The surface we are covering lies on an antibiotic biosynthesis monooxygenase from Mycobacterium. It is made of two helical stretches and the loops that follow them, with nonpolar side chains in the middle and charged ones around the edge. Our helical minibinder, 64 residues long, meets it with its first and third helices.

Here is the target: MTVTVTLELRFKPEEVAAGRELMGRTLEVTRAFEGNVRTYTLVDADDEAHWLIYEIWESVEADDAYRAFRAGEGKVTQLPPLLAAPPVKTRYVDSDI

And here is the starting binder: QIPLSKRQAITLIYRLLPYYSAEELVRLVESGIFVLSPKFRRALIRIIRDESAAAEAERRRRAQ

Predicted complex (target, then binder):
Amino acid sequence: MTVTVTLELRFKPEEVAAGRELMGRTLEVTRAFEGNVRTYTLVDADDEAHWLIYEIWESVEADDAYRAFRAGEGKVTQLPPLLAAPPVKTRYVDSDI
Amino acid sequence: QIPLSKRQAITLIYRLLPYYSAEELVRLVESGIFVLSPKFRRALIRIIRDESAAAEAERRRRAQ
């Protein structure tokens, strides 16, 4: 059963360009990772510092393995300093409607 | 040949990046020692090059 994950990012206004560069490299890895079906990068039309990363994973297990990678070997230590607030991660399952 | 999942291959590259140049890692991946699909092999080489370029740029900033 596929799952959808959103990662809401709020960059410091002065760090948007650096955030864009970092996320470009980071999401290249995400898209190549086992079980990633698709990953979209969305930017708030009214706030260039407010992003939503929209990820579709083949399963909960695939998402869990990716998160474990990012908690360990793949930790993106460059990201927290660029953010004005902690990232917000939410995981969704499909609705019957 | 050594079979690796996509997760294992990416993890290995991240472990090796501090110690080897992009050229060395690309040669390793291109050598055929790992069992990887052609599509994933190309993606992995792209990841190696992008991560190495970012690391070099960071080193140059710190040296200034």

Every structure and binding outcome you will meet is an in silico prediction, with nothing measured at the bench. Each variant is compared with the parent sequence, meaning the best design so far, and its mutations are dropped unless I say we keep them.

We begin with R7L, which is predicted to bind more weakly. The binder's Arg7, on the first helix, lies against target Phe33 and Ala65, and with leucine there the model cannot place the binder reliably. Arginine's length or polar tip may supply something that a shorter hydrocarbon lacks.

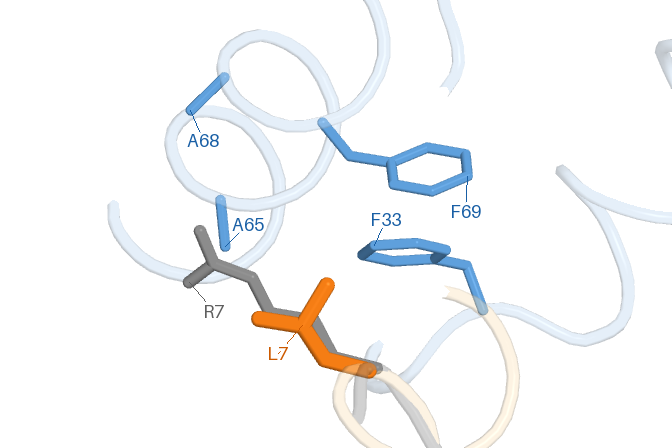
R7L beside target Phe33, Ala65, Ala68 and Phe69, with the old side chain gray, the new one orange and the target's residues blue. In every panel, a dashed line is a polar contact in that particular model; the text follows the consensus of the predictions, so the two can differ.

Pairing R7Q with E51F is computed to be strongly unfavorable. Glutamine replaces that same arginine, while phenylalanine replaces a third-helix glutamate that only grazes target Arg25 and Val29. No dependable complex emerges, and either mutation could be responsible.

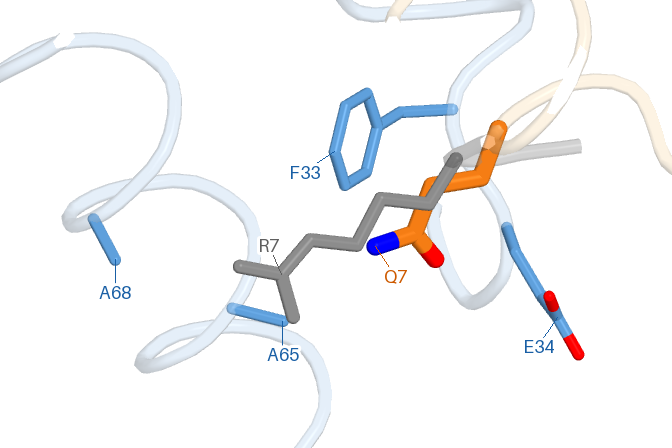
R7Q with target Phe33, Glu34, Ala65 and Ala68.

With F40M and D50F, the modelled interaction gets much weaker. Both sit on the third helix, where Phe40 rests on target Ala32, and Asp50 lies against target Arg25, close to the like charge of Glu28. The variant's placement is uncertain, so we cannot separate losing one ring from adding another.

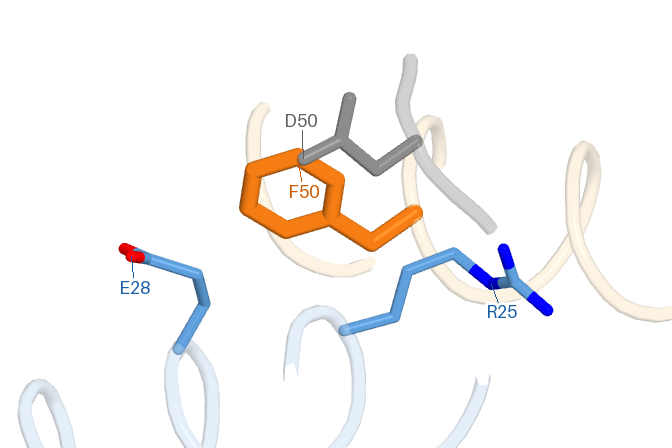
D50F with target Arg25 and Glu28.

The combination of I10F and R46S is predicted to be neutral. On the first helix, phenylalanine covers the same target residues as isoleucine: Val29, Ala32, Phe33 and Phe69. On the third, Ser46 makes a hydrogen bond to target Glu28 where arginine made a salt bridge. New salt bridges, from binder Lys6 to target Glu34 and binder Glu51 to target Arg25, may compensate.

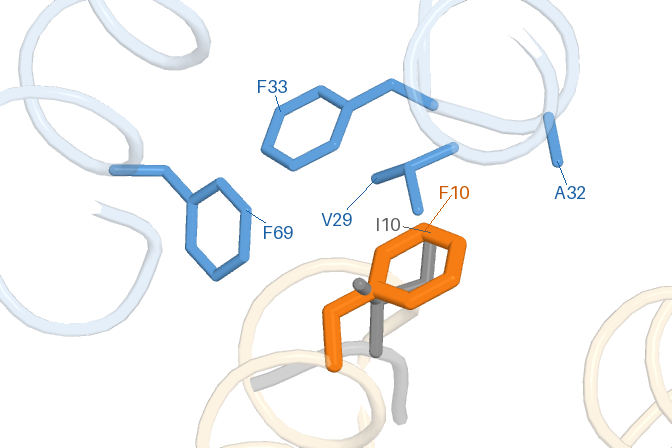
I10F with target Val29, Ala32, Phe33 and Phe69.

R46H together with D50S leaves predicted binding about the same. His46 touches target Glu28 and hydrogen-bonds to it in place of the salt bridge. Ser50 stays against target Arg25, which again pairs with binder Glu51. Removing the negative charge near Glu28 might offset the lost attraction to it.

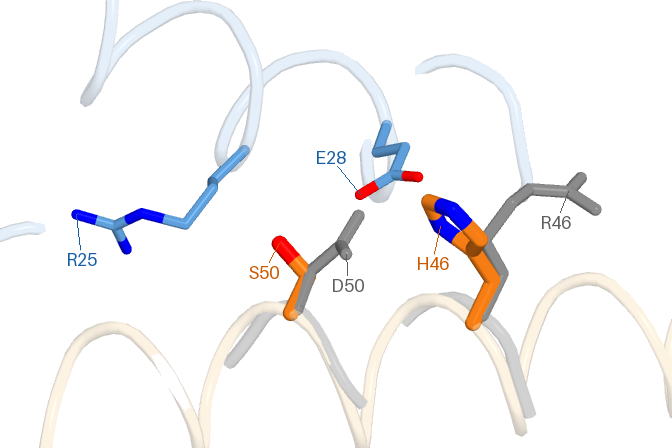
D50S and R46H with target Arg25 and Glu28.

Next come R7V and A43M, which are predicted to destabilize the complex. Valine shortens the side chain facing target Phe33 and Ala65, and methionine enlarges a third-helix residue that just brushes target Ala32. The model settles on no clear arrangement, as happened with leucine alone at position 7.

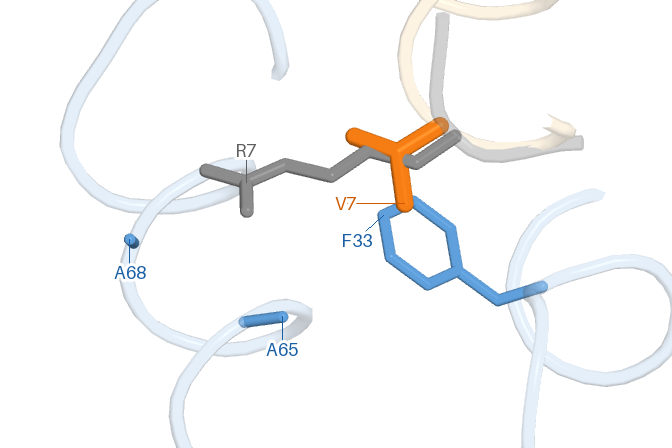
R7V with target Phe33, Ala65 and Ala68.

The variant carrying S5T and D50L is predicted to bind far more tightly. Leu50 lies against both Arg25 and Glu28 of the target, replacing a like-charge encounter with nonpolar contact, presumably along their carbon stems. Binder Glu51 forms its salt bridge with Arg25, while binder Ile10 loses touch with target Ala32. Position 5, in a loop, has no consistent contact before or after, so leucine is the likelier cause, though it is not tested alone. We keep both mutations in a new parent sequence.

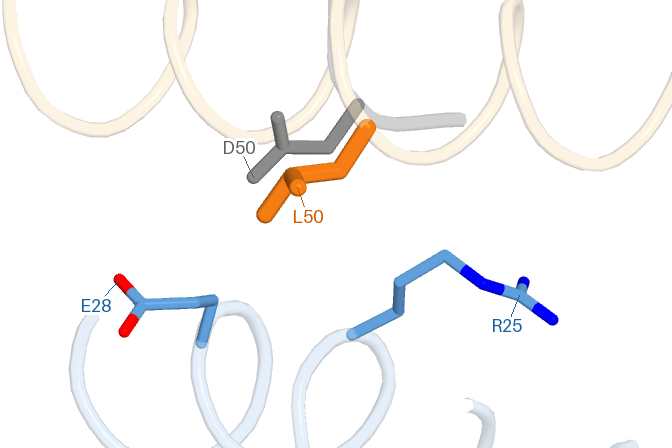
D50L with target Arg25 and Glu28.

Y14F, on the first helix, is predicted to be beneficial. Without its hydroxyl, the ring keeps target Val29, Phe69 and Gly74 and adds Glu73. Nearby, binder Lys6 gains a backbone hydrogen bond to target Glu34, Arg7 settles against Ala65, and Ile10 recovers Ala32. A wholly nonpolar ring may seat better here, with no hydroxyl to satisfy. Phe14 joins the parent sequence.

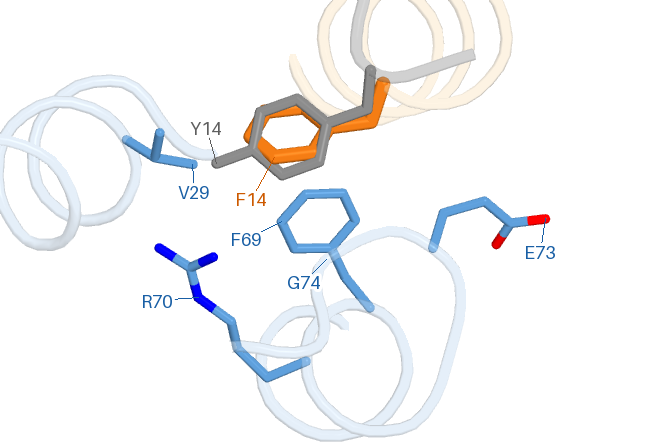
Y14F with target Val29, Phe69, Arg70, Glu73 and Gly74.

With L50V, the modelled interaction gets weaker. Valine still touches target Arg25 but no longer reaches Glu28. Both side chains are nonpolar, so reach appears to matter, although valine's lower helix propensity could also contribute.

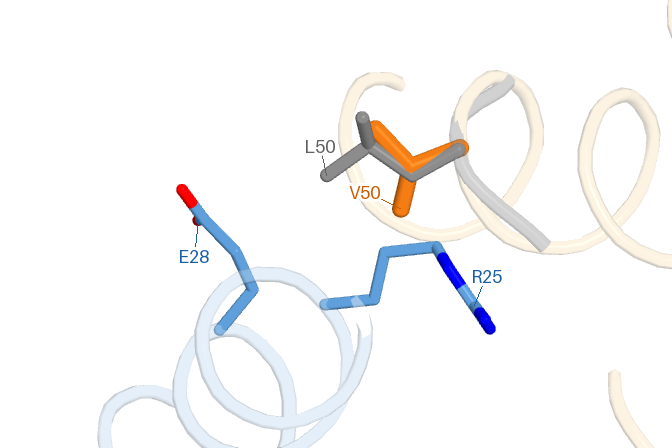
L50V with target Arg25 and Glu28.

T11G is computed to be unfavorable. Thr11, on the first helix, leans on target Glu73, whereas glycine only skims Glu73 and Phe69. Removing the side chain probably leaves a gap, and glycine may also loosen the helix.

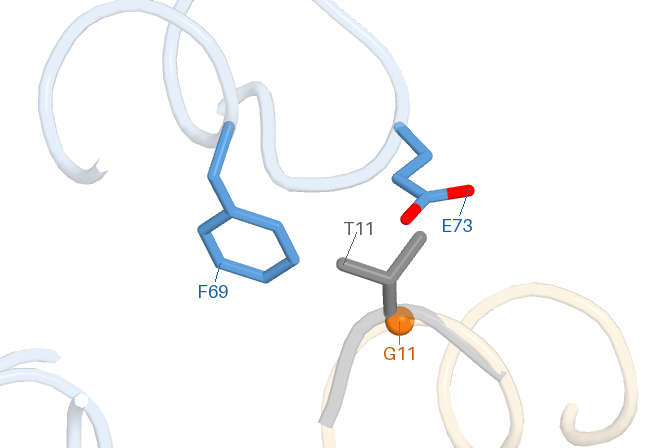
T11G with target Phe69 and Glu73.

Now take I10E with F14Y, a pair predicted to be strongly deleterious. It puts a carboxylate where isoleucine meets target Val29, Ala32, Phe33 and Phe69, and restores the hydroxyl at position 14. The binder has no trustworthy position afterward. Since earlier designs accommodate tyrosine, burying a charge is the more plausible main cost.

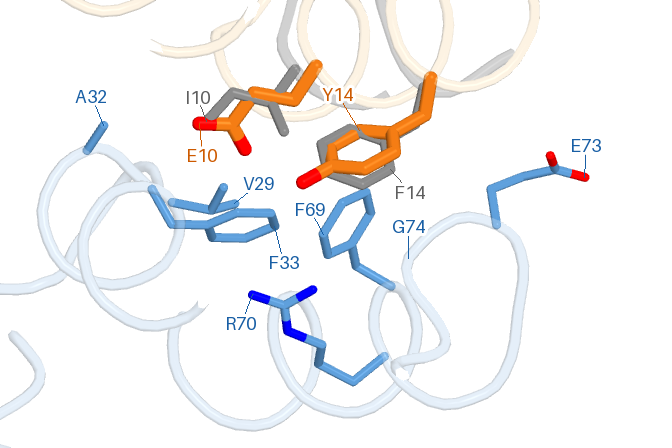
F14Y and I10E with target Val29, Ala32, Phe33, Phe69, Arg70, Glu73 and Gly74.

R15K plus I47N is predicted to bind much more weakly. In the parent sequence, first-helix Arg15 forms a salt bridge with target Glu73, and third-helix Ile47 covers target Glu28 and Val29. Lysine preserves the charge, while asparagine brings an amide to a nonpolar contact. That makes I47N my suspect, but the complex is too uncertain to confirm it.

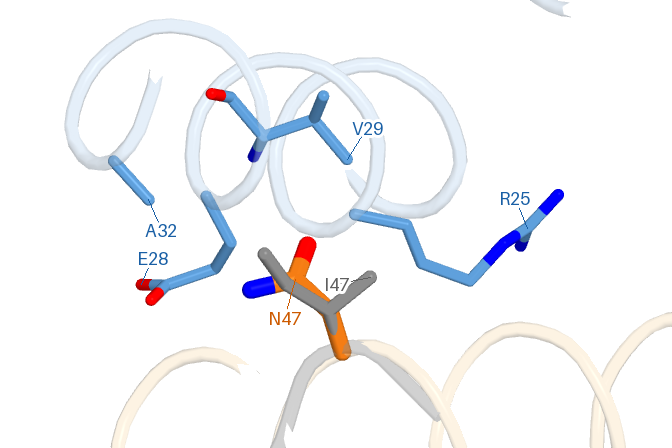
I47N with target Arg25, Glu28, Val29 and Ala32, with the variant laid onto the earlier design's pose.

R7I and A54Y together are predicted to destabilize the complex greatly. Ile7 keeps target Phe33 but trades Ala65 for Glu34, and binder Lys6 loses its backbone hydrogen bond to Glu34. On the third helix, Tyr54 retains alanine's contact with target Arg25 and adds Gln78. These shifts do not obviously explain so large a loss.

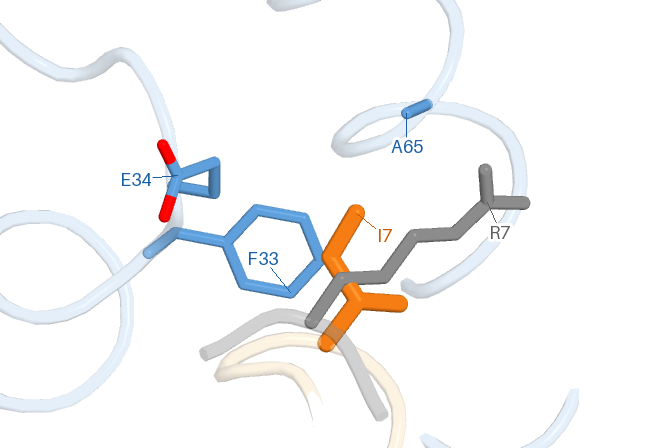
R7I with target Phe33, Glu34 and Ala65.

For F40L with E51D, the computed effect is strongly unfavorable. Leucine removes the ring over target Ala32, and aspartate shortens the acidic side chain near target Arg25 and Val29. Both look conservative, yet the model finds no convincing way to dock the variant, and their effects cannot be separated.

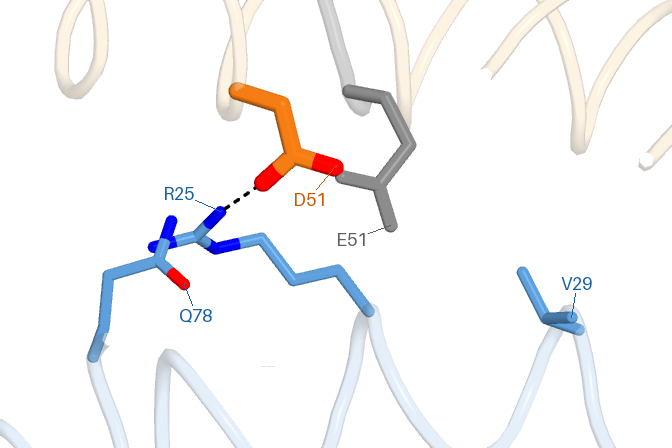
E51D with target Arg25, Val29 and Gln78.

The mutations T11I and A55I are predicted to stabilize the complex. Ile11 keeps threonine's contact with target Glu73 and extends to Phe69. Position 55, on the third helix, makes no lasting contact as either residue. Alongside the glycine result, this suggests that nonpolar bulk at position 11 helps, although A55I could act indirectly. Both enter the parent sequence.

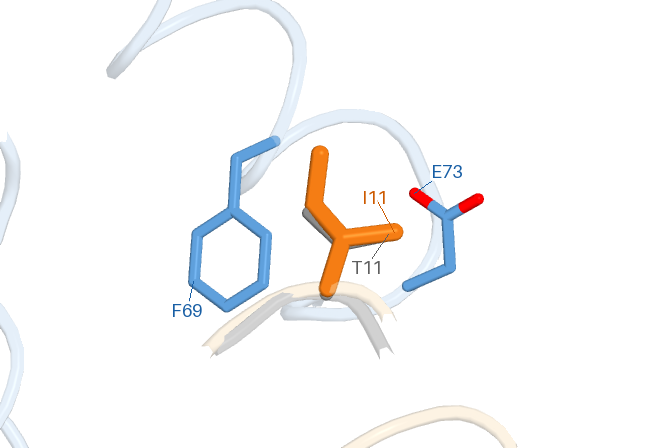
T11I with target Phe69 and Glu73.

F40H by itself makes the modelled interaction much weaker. Histidine fails to maintain phenylalanine's contact with target Ala32. A smaller, more polar ring apparently cannot do the same job, which may include supporting the binder's own fold.

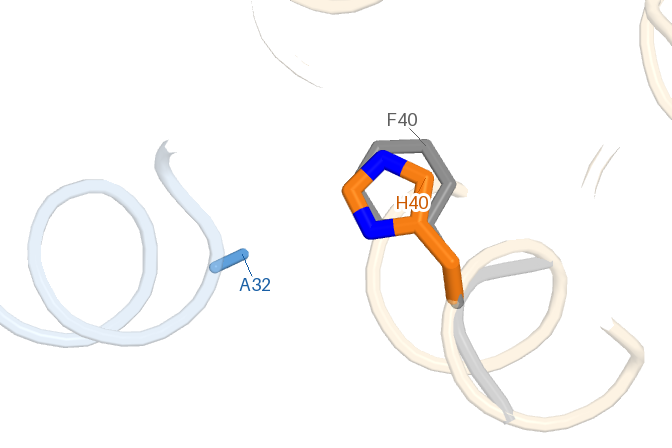
F40H with target Ala32.

Introducing I10W and F40W is predicted to be highly deleterious. Ile10 now touches target Ala32, Phe33 and Phe69, and Phe40 shares Ala32 with it. Two tryptophans may crowd that spot, but the model offers no reliable structure in which to check.

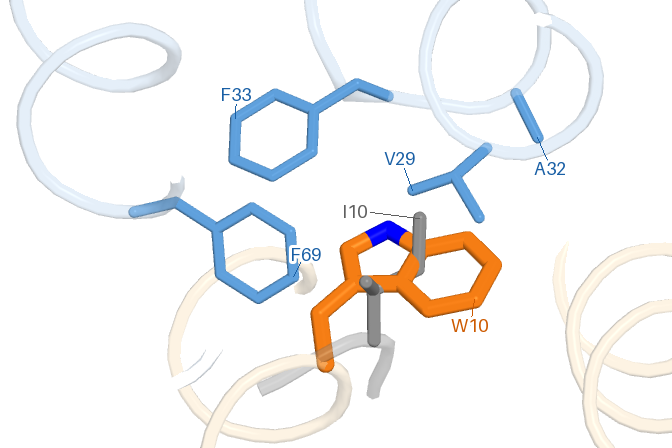
I10W with target Val29, Ala32, Phe33 and Phe69.

The variant with I10M and F14L is predicted to bind far more weakly. Met10 keeps target Ala32 and picks up Val29, but lets go of Phe33 and Phe69. Leu14 holds only Phe69, giving up Val29, Glu73 and Gly74. Binder Glu51 gains a salt bridge to target Arg25, apparently too little to compensate. Both replacements are nonpolar, so shape seems to count as well.

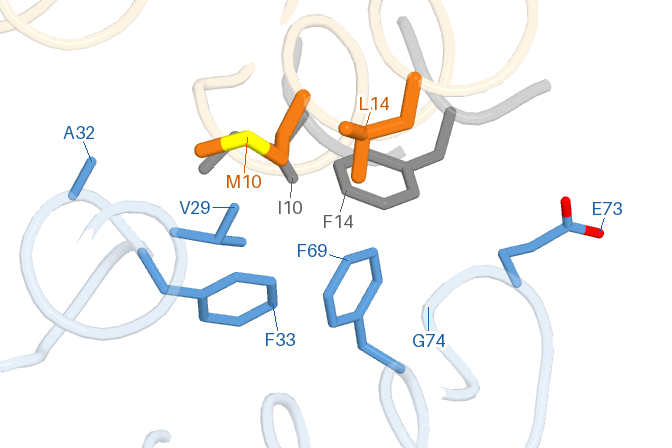
I10M and F14L with target Val29, Ala32, Phe33, Phe69, Glu73 and Gly74.

That leaves the best design, carrying S5T, T11I, Y14F, D50L and A55I: QIPLTKRQAIILIFRLLPYYSAEELVRLVESGIFVLSPKFRRALIRIIRLESAAIEAERRRRAQ

It is predicted to bind far more tightly than the starting binder, and the model is confident about its interface. In this complex, binder Thr5 also makes a hydrogen bond to target Glu34.

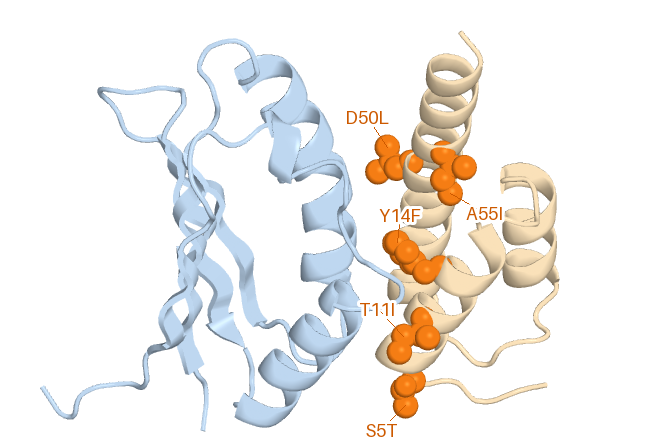
The whole final complex, target pale blue and binder pale orange, with the side chains that differ from the start as orange spheres.

So what does this target want? The predictions favor well-fitted nonpolar side chains over its Val29, Ala32, Phe33 and Phe69. On the binder, that means isoleucine at 10, where phenylalanine appears tolerated, and isoleucine at 11 and 47. It also means phenylalanine at 14 and 40, each supported by a single mutation.

Around the edge, they favor a leucine at 50, long enough to span target Arg25 and Glu28, and arginine at 7, against Phe33 and Ala65. The best design also keeps salt bridges from Arg15 to target Glu73 and from Arg46 to target Glu28, though the latter appears replaceable.

They argue against glycine at 11, histidine at 40, leucine at 7, and valine or aspartate at 50. With less certainty, because these changes come in pairs, they also discourage a charge at 10, a polar residue at 47, and tryptophans crowding the target's Ala32.